Interviewer: The target is the bacterial glycine cleavage system transcriptional repressor: MQKQLVVTVIGKDKPGIVESLADVITQQQGNWLGSSMSELAGQFAGILHVTVPDEHYRSLCEALVMLPGLTVSFAEGQLGQEPERQVMLSVTGNDRAGIVHEVASILRQLNINVADLTTGCEPAPHSGAPLFYAHALVALPPQLELDDLVAALESLSDDLVVDIDQAFTD

The starting minibinder is: GDEEIEEAFEKFEEFVEFMFEIYIFIIERSPRGDNPEYRERVRRRVMRKIAKRLERLLEFLEEELERQ

This is the structural model for those sequences.
């Protein structure tokens, strides 16, 4: 019988973290099904989904916890989720304090689940003014009109450009 | 007055330049940036923002003209 395991990791960024995780998982006869991991501000962090035989579950968790330089946490995973109406949301505009919270609040008020979110701030191409951007894979309630989502986000300021793409996760 | 009118035009010009920078930023960083339909969709969104700001500028100018 296979156990479903979700692992989170964080530690000071250095070469070989992914290899160390993969070595431990392989040694315990686990299978790395998916992950999302990044370096930000000198820290490497992420989430990964692993299956492992029941008899190796405890030893896998113990081995992961013992990896030097990493803080590791676990949660039970599940498979077989039903299809959701998902879109890619892009928001770009002038950066300011609180913009991520404001965007997130609108998504919550509209009952939109965020499956993946990448945000950042970069200088504008010519002026160097700080540009905020967010790219999110979101799951929409069945009744929500896309134009209403765009209008709600654009109401945050008149310099926010919002685009919704139904391009598939193909 | 005249100073307020000049400031309003200056701010509008700055806004248009900023919208153009946002357009470029989106197009150059998107994997779909070479797709003509995608570029036109982004262009329309930017142009709509500029048009709404221009409407506000026109309203301001009409108010200034009606002051005697």
């Amino acid at each position: 019988m296979q156990k479903q395991l979700v692992v989170t990791v964080i530690g000071k960024d250095k070469p070989g973290i992914v290899e160390s995780l993969a070595d431990v998982i392989t040694q315990q006869q686990g299978n790395w099904l998916g992950s999302s991991m990044s370096e930000l501000a000198g820290q490497f962090a992420g989430i990964l989904h692993v299956t492992v035989p029941d008899e190796h579950y405890r030893s896998l968790c113990e081995a992961l916890v013992m990896l030097p330089g990493l803080t590791v946490s676990f949660a039970e995973g599940q498979l077989g989720q039903e299809p959701e109406r998902q879109v890619m949301l892009s928001v770009t505009g002038n950066d300011r304090a609180g913009i991520v919270h404001e965007v997130a609040s609108i998504l919550r008020q509209l009952n939109i689940n965020v499956a993946d979110l990448t945000t950042g701030c970069e200088p504008a191409p010519h002026s160097g003014a700080p540009l905020f951007y967010a790219h999110a894979l979101v799951a929409l309630p069945p009744q929500l009109e896309l134009d209403d989502l765009v209008a709600a986000l654009e109401s945050l300021s008149d310099d926010l450009v919002v685009d919704i793409d139904q391009a598939f996760t193909d | 007055g005249d100073e307020e009118i000049e400031e309003a035009f200056e701010k509008f010009e700055e806004f248009v330049e900023f919208m153009f920078e946002i357009y470029i930023f989106i197009i150059e960083r998107s994997p779909r940036g070479d797709n003509p339909e995608y570029r036109e969709r982004v262009r329309r969104r930017v142009m709509r923002k500029i048009a709404k700001r221009l409407e506000r500028l026109l309203e301001f100018l009409e108010e200034e003209l009606e002051r005697q």

Designer: All structures and binding effects here are computed predictions, with no experimental measurements behind them.

Interviewer: What does V to I at position 42 do, in the binder's second helix?

Designer: V42 has no lasting contact with the target. The variant ranks higher and becomes the parent sequence, the basis for comparison until another outranks it. Isoleucine rests against target D163, so its extra carbon probably fills a small gap.

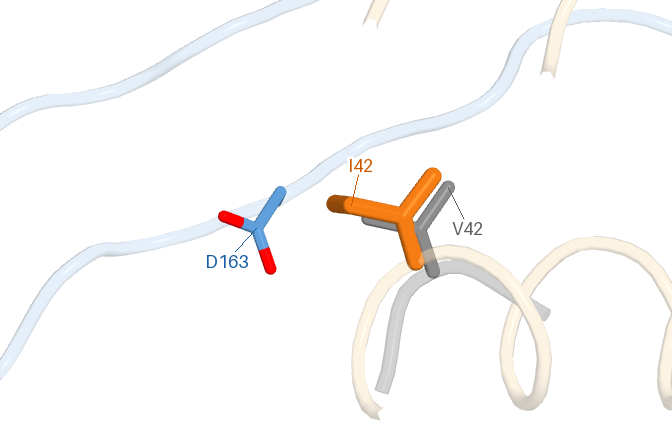
V to I at position 42 beside target D163, with the old side chain gray, the new one orange and the target blue. Each close-up shows one of several predicted models, with close polar atoms joined by dashes; only those that persist from model to model count as bonds in the text.

Interviewer: What about F to N at position 18, in the first helix, with K to L at position 49, in the second?

Designer: F18 lies against target N94, L131 and D159, while K49 touches target V161, salt-bridges E154 and hydrogen-bonds to the L160 backbone. The pair comes out ahead and is kept. N18 hydrogen-bonds to target N94, L49 and binder V46 meet target V161, and binder R48 takes over the bridge to E154. Covering the valine while preserving a charge pair may help, though neither change is isolated.

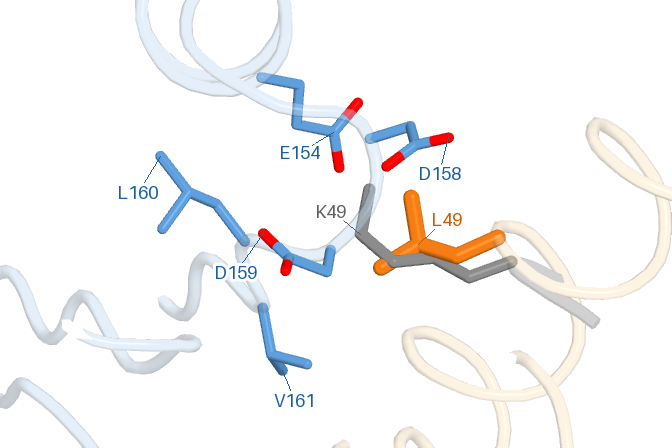
K to L at position 49, near target E154, L160 and V161.

Interviewer: And K to E at position 11, in the first helix?

Designer: K11 sits away from the target. The ranking holds level, so the parent sequence stays. Glutamate makes no contact either, which probably explains the tolerance.

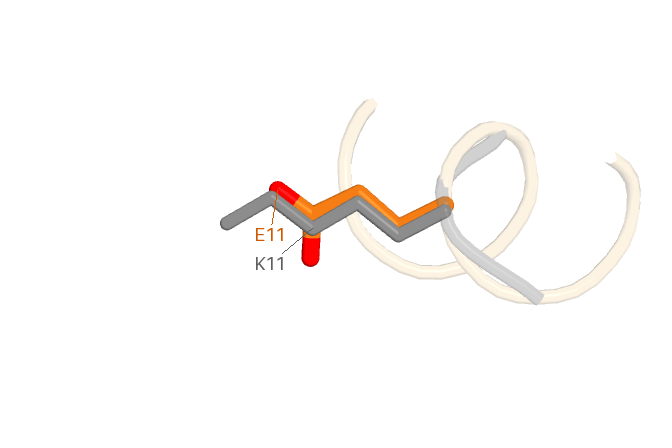
K to E at position 11, with no target residue close enough to show.

Interviewer: How about R to H at position 32, in the binder's loop, with L to Y at position 49?

Designer: R32 salt-bridges target D165, and L49 covers target V161. This variant ranks far lower. H32 only grazes D165. Y49 hydrogen-bonds to target E154 and nearby backbone, but binder V46 and R48 lose their contacts. The bulky ring may displace useful neighbors, although the loop change could contribute.

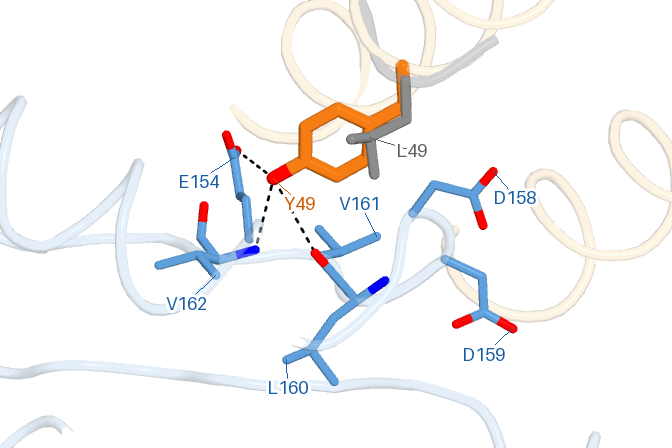
L to Y at position 49, near target E154, L160, V161 and V162.

Interviewer: What follows from R to Y at position 29 and R to S at position 56, one in each helix?

Designer: R29 hydrogen-bonds to target Y133, and R56 pairs with target D158. Together the changes are expected to hurt. Neither replacement holds a contact, and removing positive charge plausibly suits this acidic surface poorly.

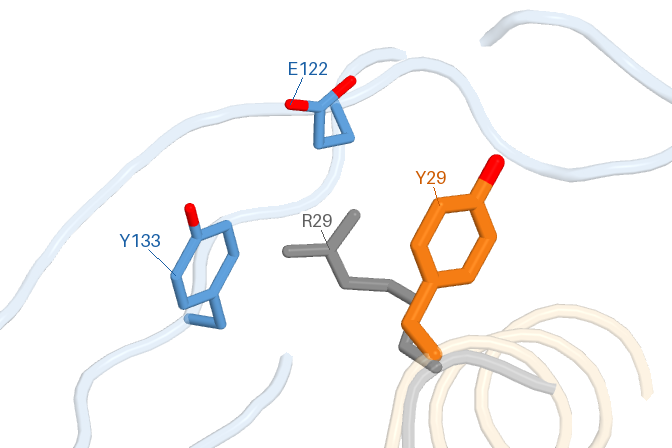
R to Y at position 29, with target E122 and Y133.

Interviewer: And R to K at position 56 alone?

Designer: That replaces the same partner of target D158, and the prediction is about even. Lysine keeps the charge without the salt bridge, suggesting this bridge is dispensable.

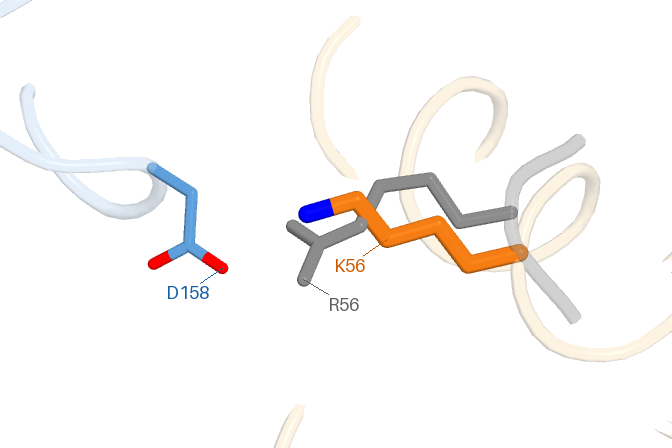
R to K at position 56, with target D158.

Interviewer: What does R to E at position 32 do?

Designer: R32 pairs with target D165. The variant ranks about the same. Glutamate finds no stable partner, so that loop bridge apparently adds little.

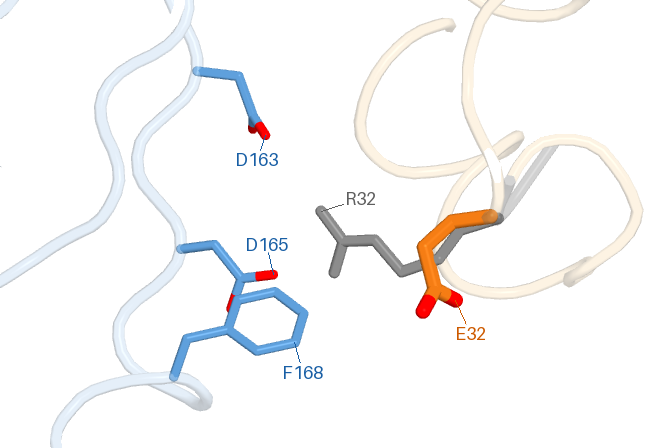
R to E at position 32, near target D163, D165 and F168.

Interviewer: How about R to M at position 32 with L to Q at position 49?

Designer: The old residues meet target D165 and V161, respectively. This comes out neither ahead nor behind. M32 loses contact, while Q49 hydrogen-bonds to the target backbone at D158 and L160, perhaps offsetting the lost leucine packing.

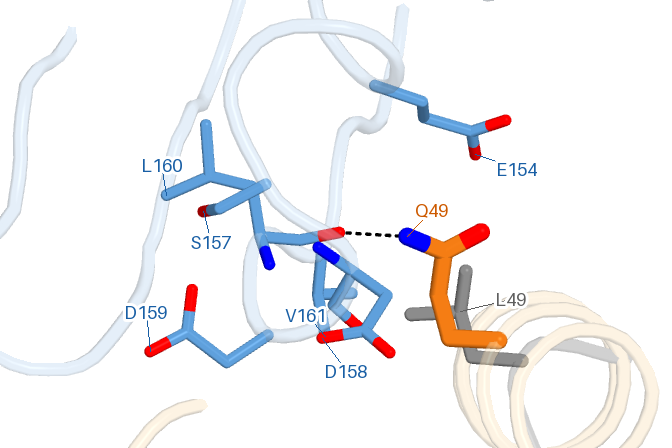
L to Q at position 49, near target E154, D158, L160 and V161.

Interviewer: Take E to D at position 21, R to V at position 32, R to K at position 41 and R to L at position 53.

Designer: E21, in the first helix, hydrogen-bonds to the target loop at H126 and S127. The arginines, in the binder's loop and second helix, pair with target D165, D163 and D158. The variant falls far behind, with no reliable placement on the target. Aspartate may be too short for the target loop, but lost positive charge could also matter.

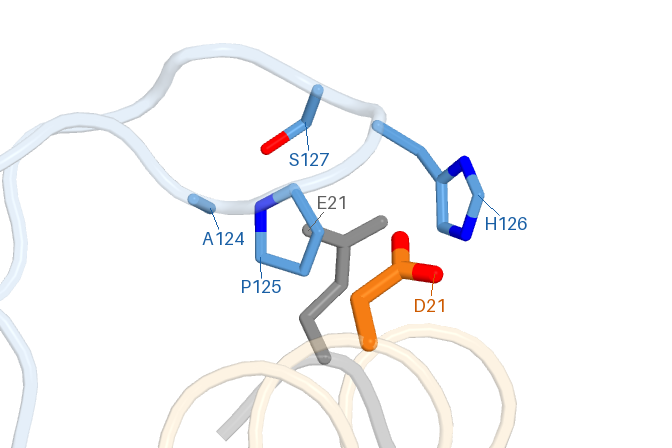
E to D at position 21, overlaid on the earlier design's pose beside target A124 through S127.

Interviewer: What about E to L at position 21 with I to V at position 26, along the same helix?

Designer: E21 holds that target loop, and I26 touches target T92 and V161. These changes are expected to hurt greatly. Leucine only brushes the loop, and valine no longer reaches V161. Lost hydrogen bonds are a likely cause, possibly compounded by thinner packing.

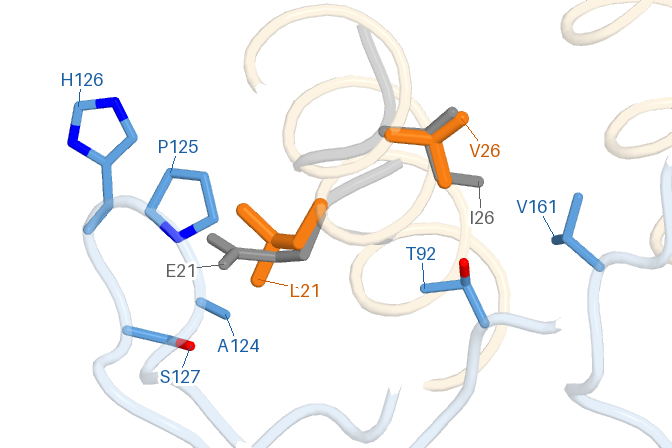
E to L at position 21 and I to V at position 26, with target T92, H126, S127 and V161.

Interviewer: And I to T at position 24 with R to Y at position 45, one in each helix?

Designer: I24 rests on target P125, and R45 hydrogen-bonds to the target's V162 backbone. The ranking hardly moves. Both interactions survive, and Y45 adds target V150, E154 and V161, but binder V46 and L49 leave V161 and E21 loses a bond to target S127. Gains and losses may cancel.

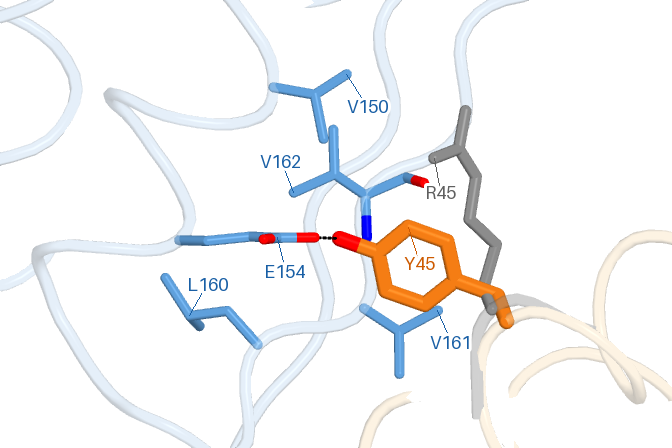
R to Y at position 45, near target V150, E154, V161 and V162.

Interviewer: Take I to E at position 24, R to K at position 32, K to R at position 52 and L to I at position 61.

Designer: I24 meets target P125, and R32 target D165. In the second helix, K52 grazes target E154 and L61 has no regular partner. The variant ranks higher and becomes the parent sequence. E24 adds a hydrogen bond to target H126, R52 salt-bridges E154, K32 keeps D165, and I61 stays clear. Binder E21 also touches more of the target loop, and R29 regains a bridge to target E122. The added polar contacts plausibly help, but no single change can be credited.

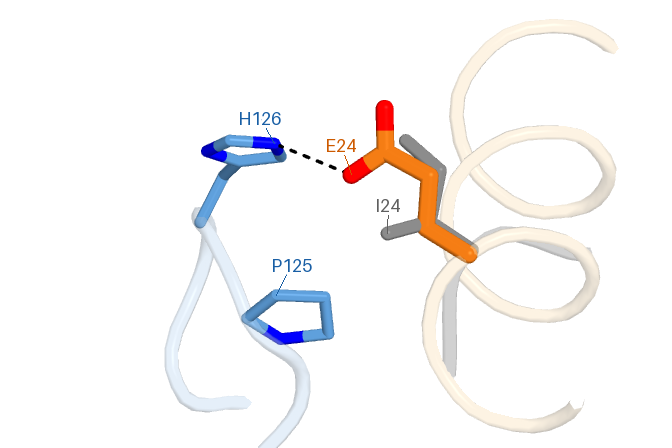
I to E at position 24, with target P125 and H126.

Interviewer: What about I to Y at position 22, R to E at position 41, R to H at position 45 and L to V at position 49?

Designer: I22, in the first helix, nestles against target T92, G93 and L131. The others meet target D163, V162 and V161, respectively. This ranks far lower, and its bound arrangement is uncertain. Tyrosine might crowd the site, and glutamate might repel D163.

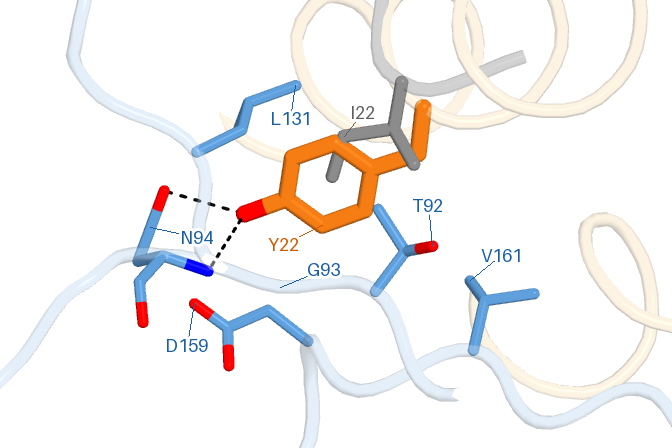
I to Y at position 22, near target T92, G93 and L131.

Interviewer: And F to Y at position 15, N to S at position 18, R to P at position 41 and R to V at position 52?

Designer: F15, in the first helix, lies against target D158 and D159. The others bond to target N94, D163 and E154, respectively. The variant comes out far behind. Y15 hydrogen-bonds to the D158 backbone and S18 keeps N94, but P41 and V52 lose their bridges, and binder R45 and R56 lose bonds too. Proline may distort the second helix.

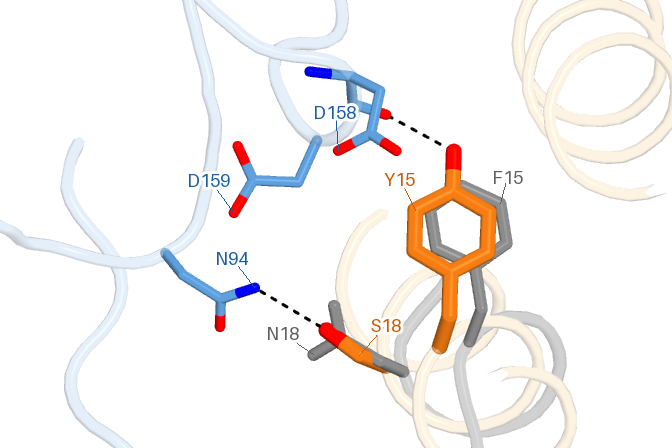
F to Y at position 15 and N to S at position 18, with target N94, D158 and D159.

Interviewer: How about E to L at position 21, R to K at position 29, K to H at position 32 and R to K at position 41?

Designer: E21 grips the target loop, and the others pair with target E122, D165 and D163. The set is expected to hurt badly. Both lysines keep their bridges and H32 reaches target D165 and F168, yet L21 only skims target S127 and binder E24 loses its bond to H126. Losing the loop again seems the likeliest cause.

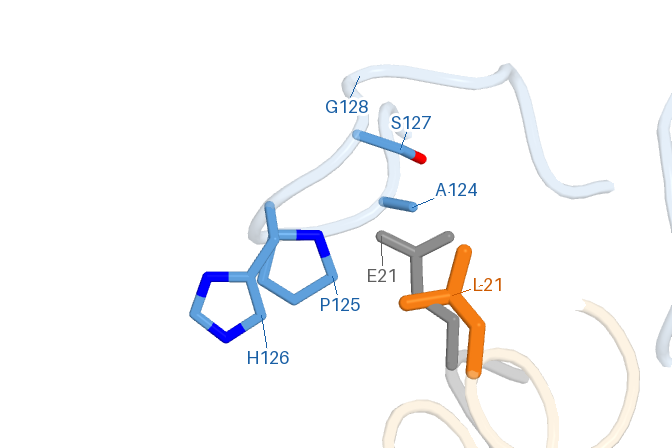
E to L at position 21, beside target A124 through G128.

Interviewer: What does E to R at position 66 do?

Designer: E66 lies off the interface, near the second helix's end. The ranking is essentially unchanged. Arginine also stays clear, and although binder R29 loses its bridge to target E122, that appears to cost little.

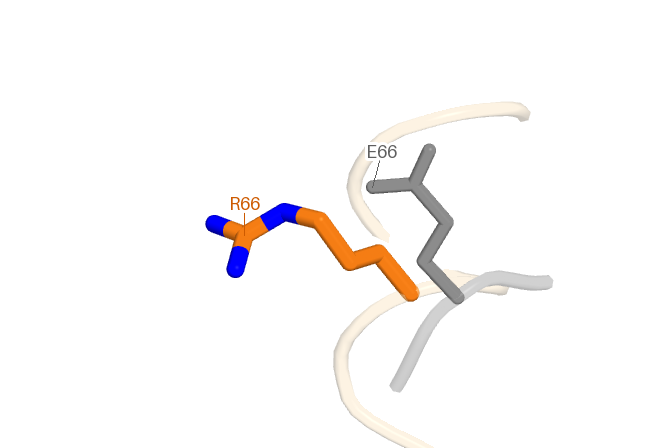
E to R at position 66, with no target residue close enough to show.

Interviewer: And E to R at position 28, late in the first helix, with K to Q at position 32?

Designer: E28 grazes target P125, and K32 pairs with target D165. The variant draws level with the parent sequence. Both replacements touch those partners only lightly, again suggesting that the D165 bridge is optional.

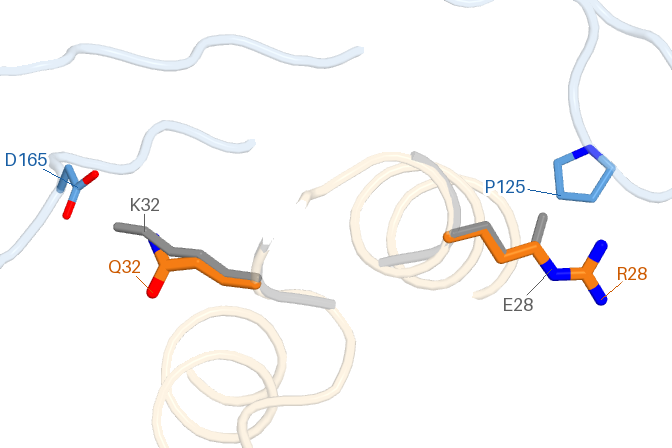
K to Q at position 32 and E to R at position 28, with target P125 and D165.

Interviewer: What about L to D at position 49?

Designer: L49 covers target V161. This change ranks lower. Aspartate gives up that packing and puts negative charge near target E154, where it is probably repelled.

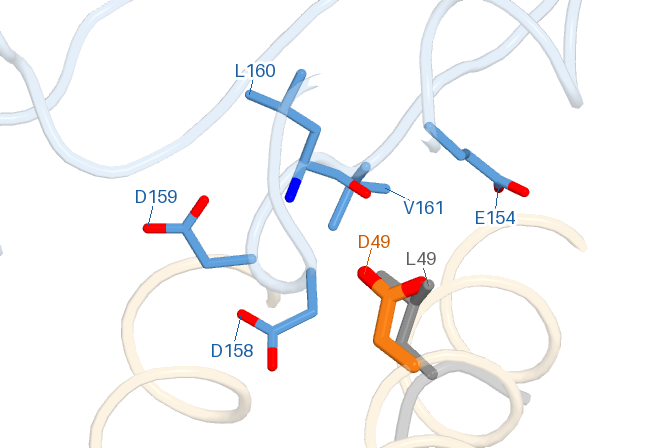
L to D at position 49, near target E154, D158 and V161.

Interviewer: Take E to A at position 21, I to L at position 22, R to M at position 29 and Y to R at position 38.

Designer: E21 holds the target loop, I22 sits against target T92, G93 and L131, and R29 pairs with target E122. Y38, in the second helix, brushes target D163. The variant lands far behind, without a trustworthy docked structure. Alanine cannot supply glutamate's hydrogen bonds, but there are no dependable contacts to settle the cause.

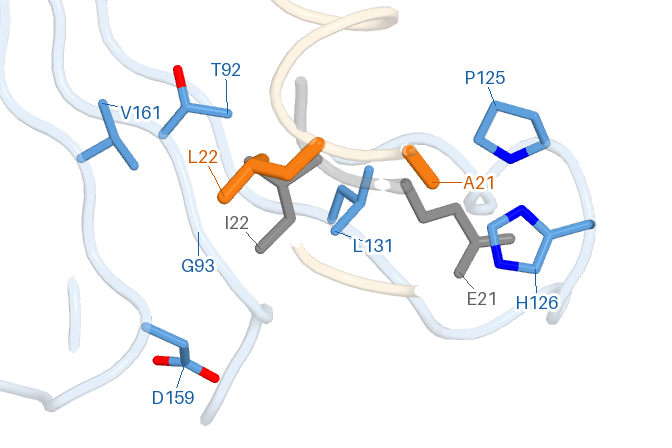
I to L at position 22 and E to A at position 21, near target T92, G93, H126 and L131.

Interviewer: Which design ranks highest overall?

Designer: It carries N18, E24, K32, I42, L49, R52 and I61, and ranks far above the start with a confidently predicted interface: GDEEIEEAFEKFEEFVENMFEIYEFIIERSPKGDNPEYRERIRRRVMRLIARRLERLLEFIEEELERQ

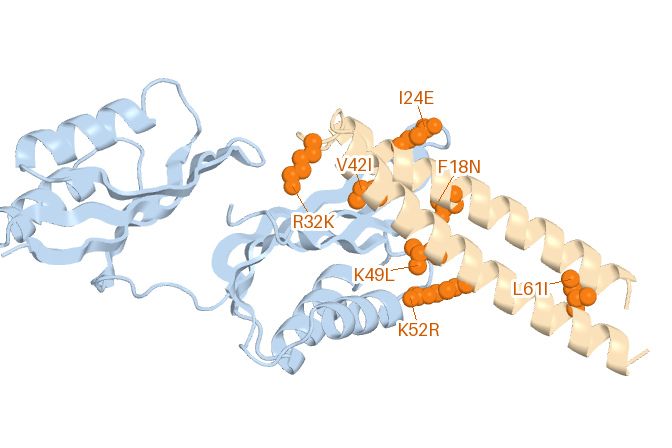
The final complex, with the target pale blue, the binder pale orange and side chains that differ from the start as orange spheres.

Interviewer: What does this target want from a binder?

Designer: The predictions favor glutamate at binder position 21, hydrogen-bonding to target H126 and S127, with E24 alongside. Every variant replacing E21 falls far behind, though each includes other changes.

They also favor a nonpolar center, with binder I22, F25, I26, V46 and L49 covering target T92, L131 and V161, although F25 is never varied and glutamine appears tolerable at 49. Isoleucine at 42 is the only change predicted to help in isolation. Around that center, binder N18 pairs with target N94, and arginines at 41, 48, 52 and 53 face the target's acidic D163, E154 and D158.

Binder positions 11, 32 and 66 tolerate charge reversal. The predictions argue against aspartate at 49 and, from combined changes only, against tyrosine at 22 or 49, proline at 41, and removing several interface arginines at once.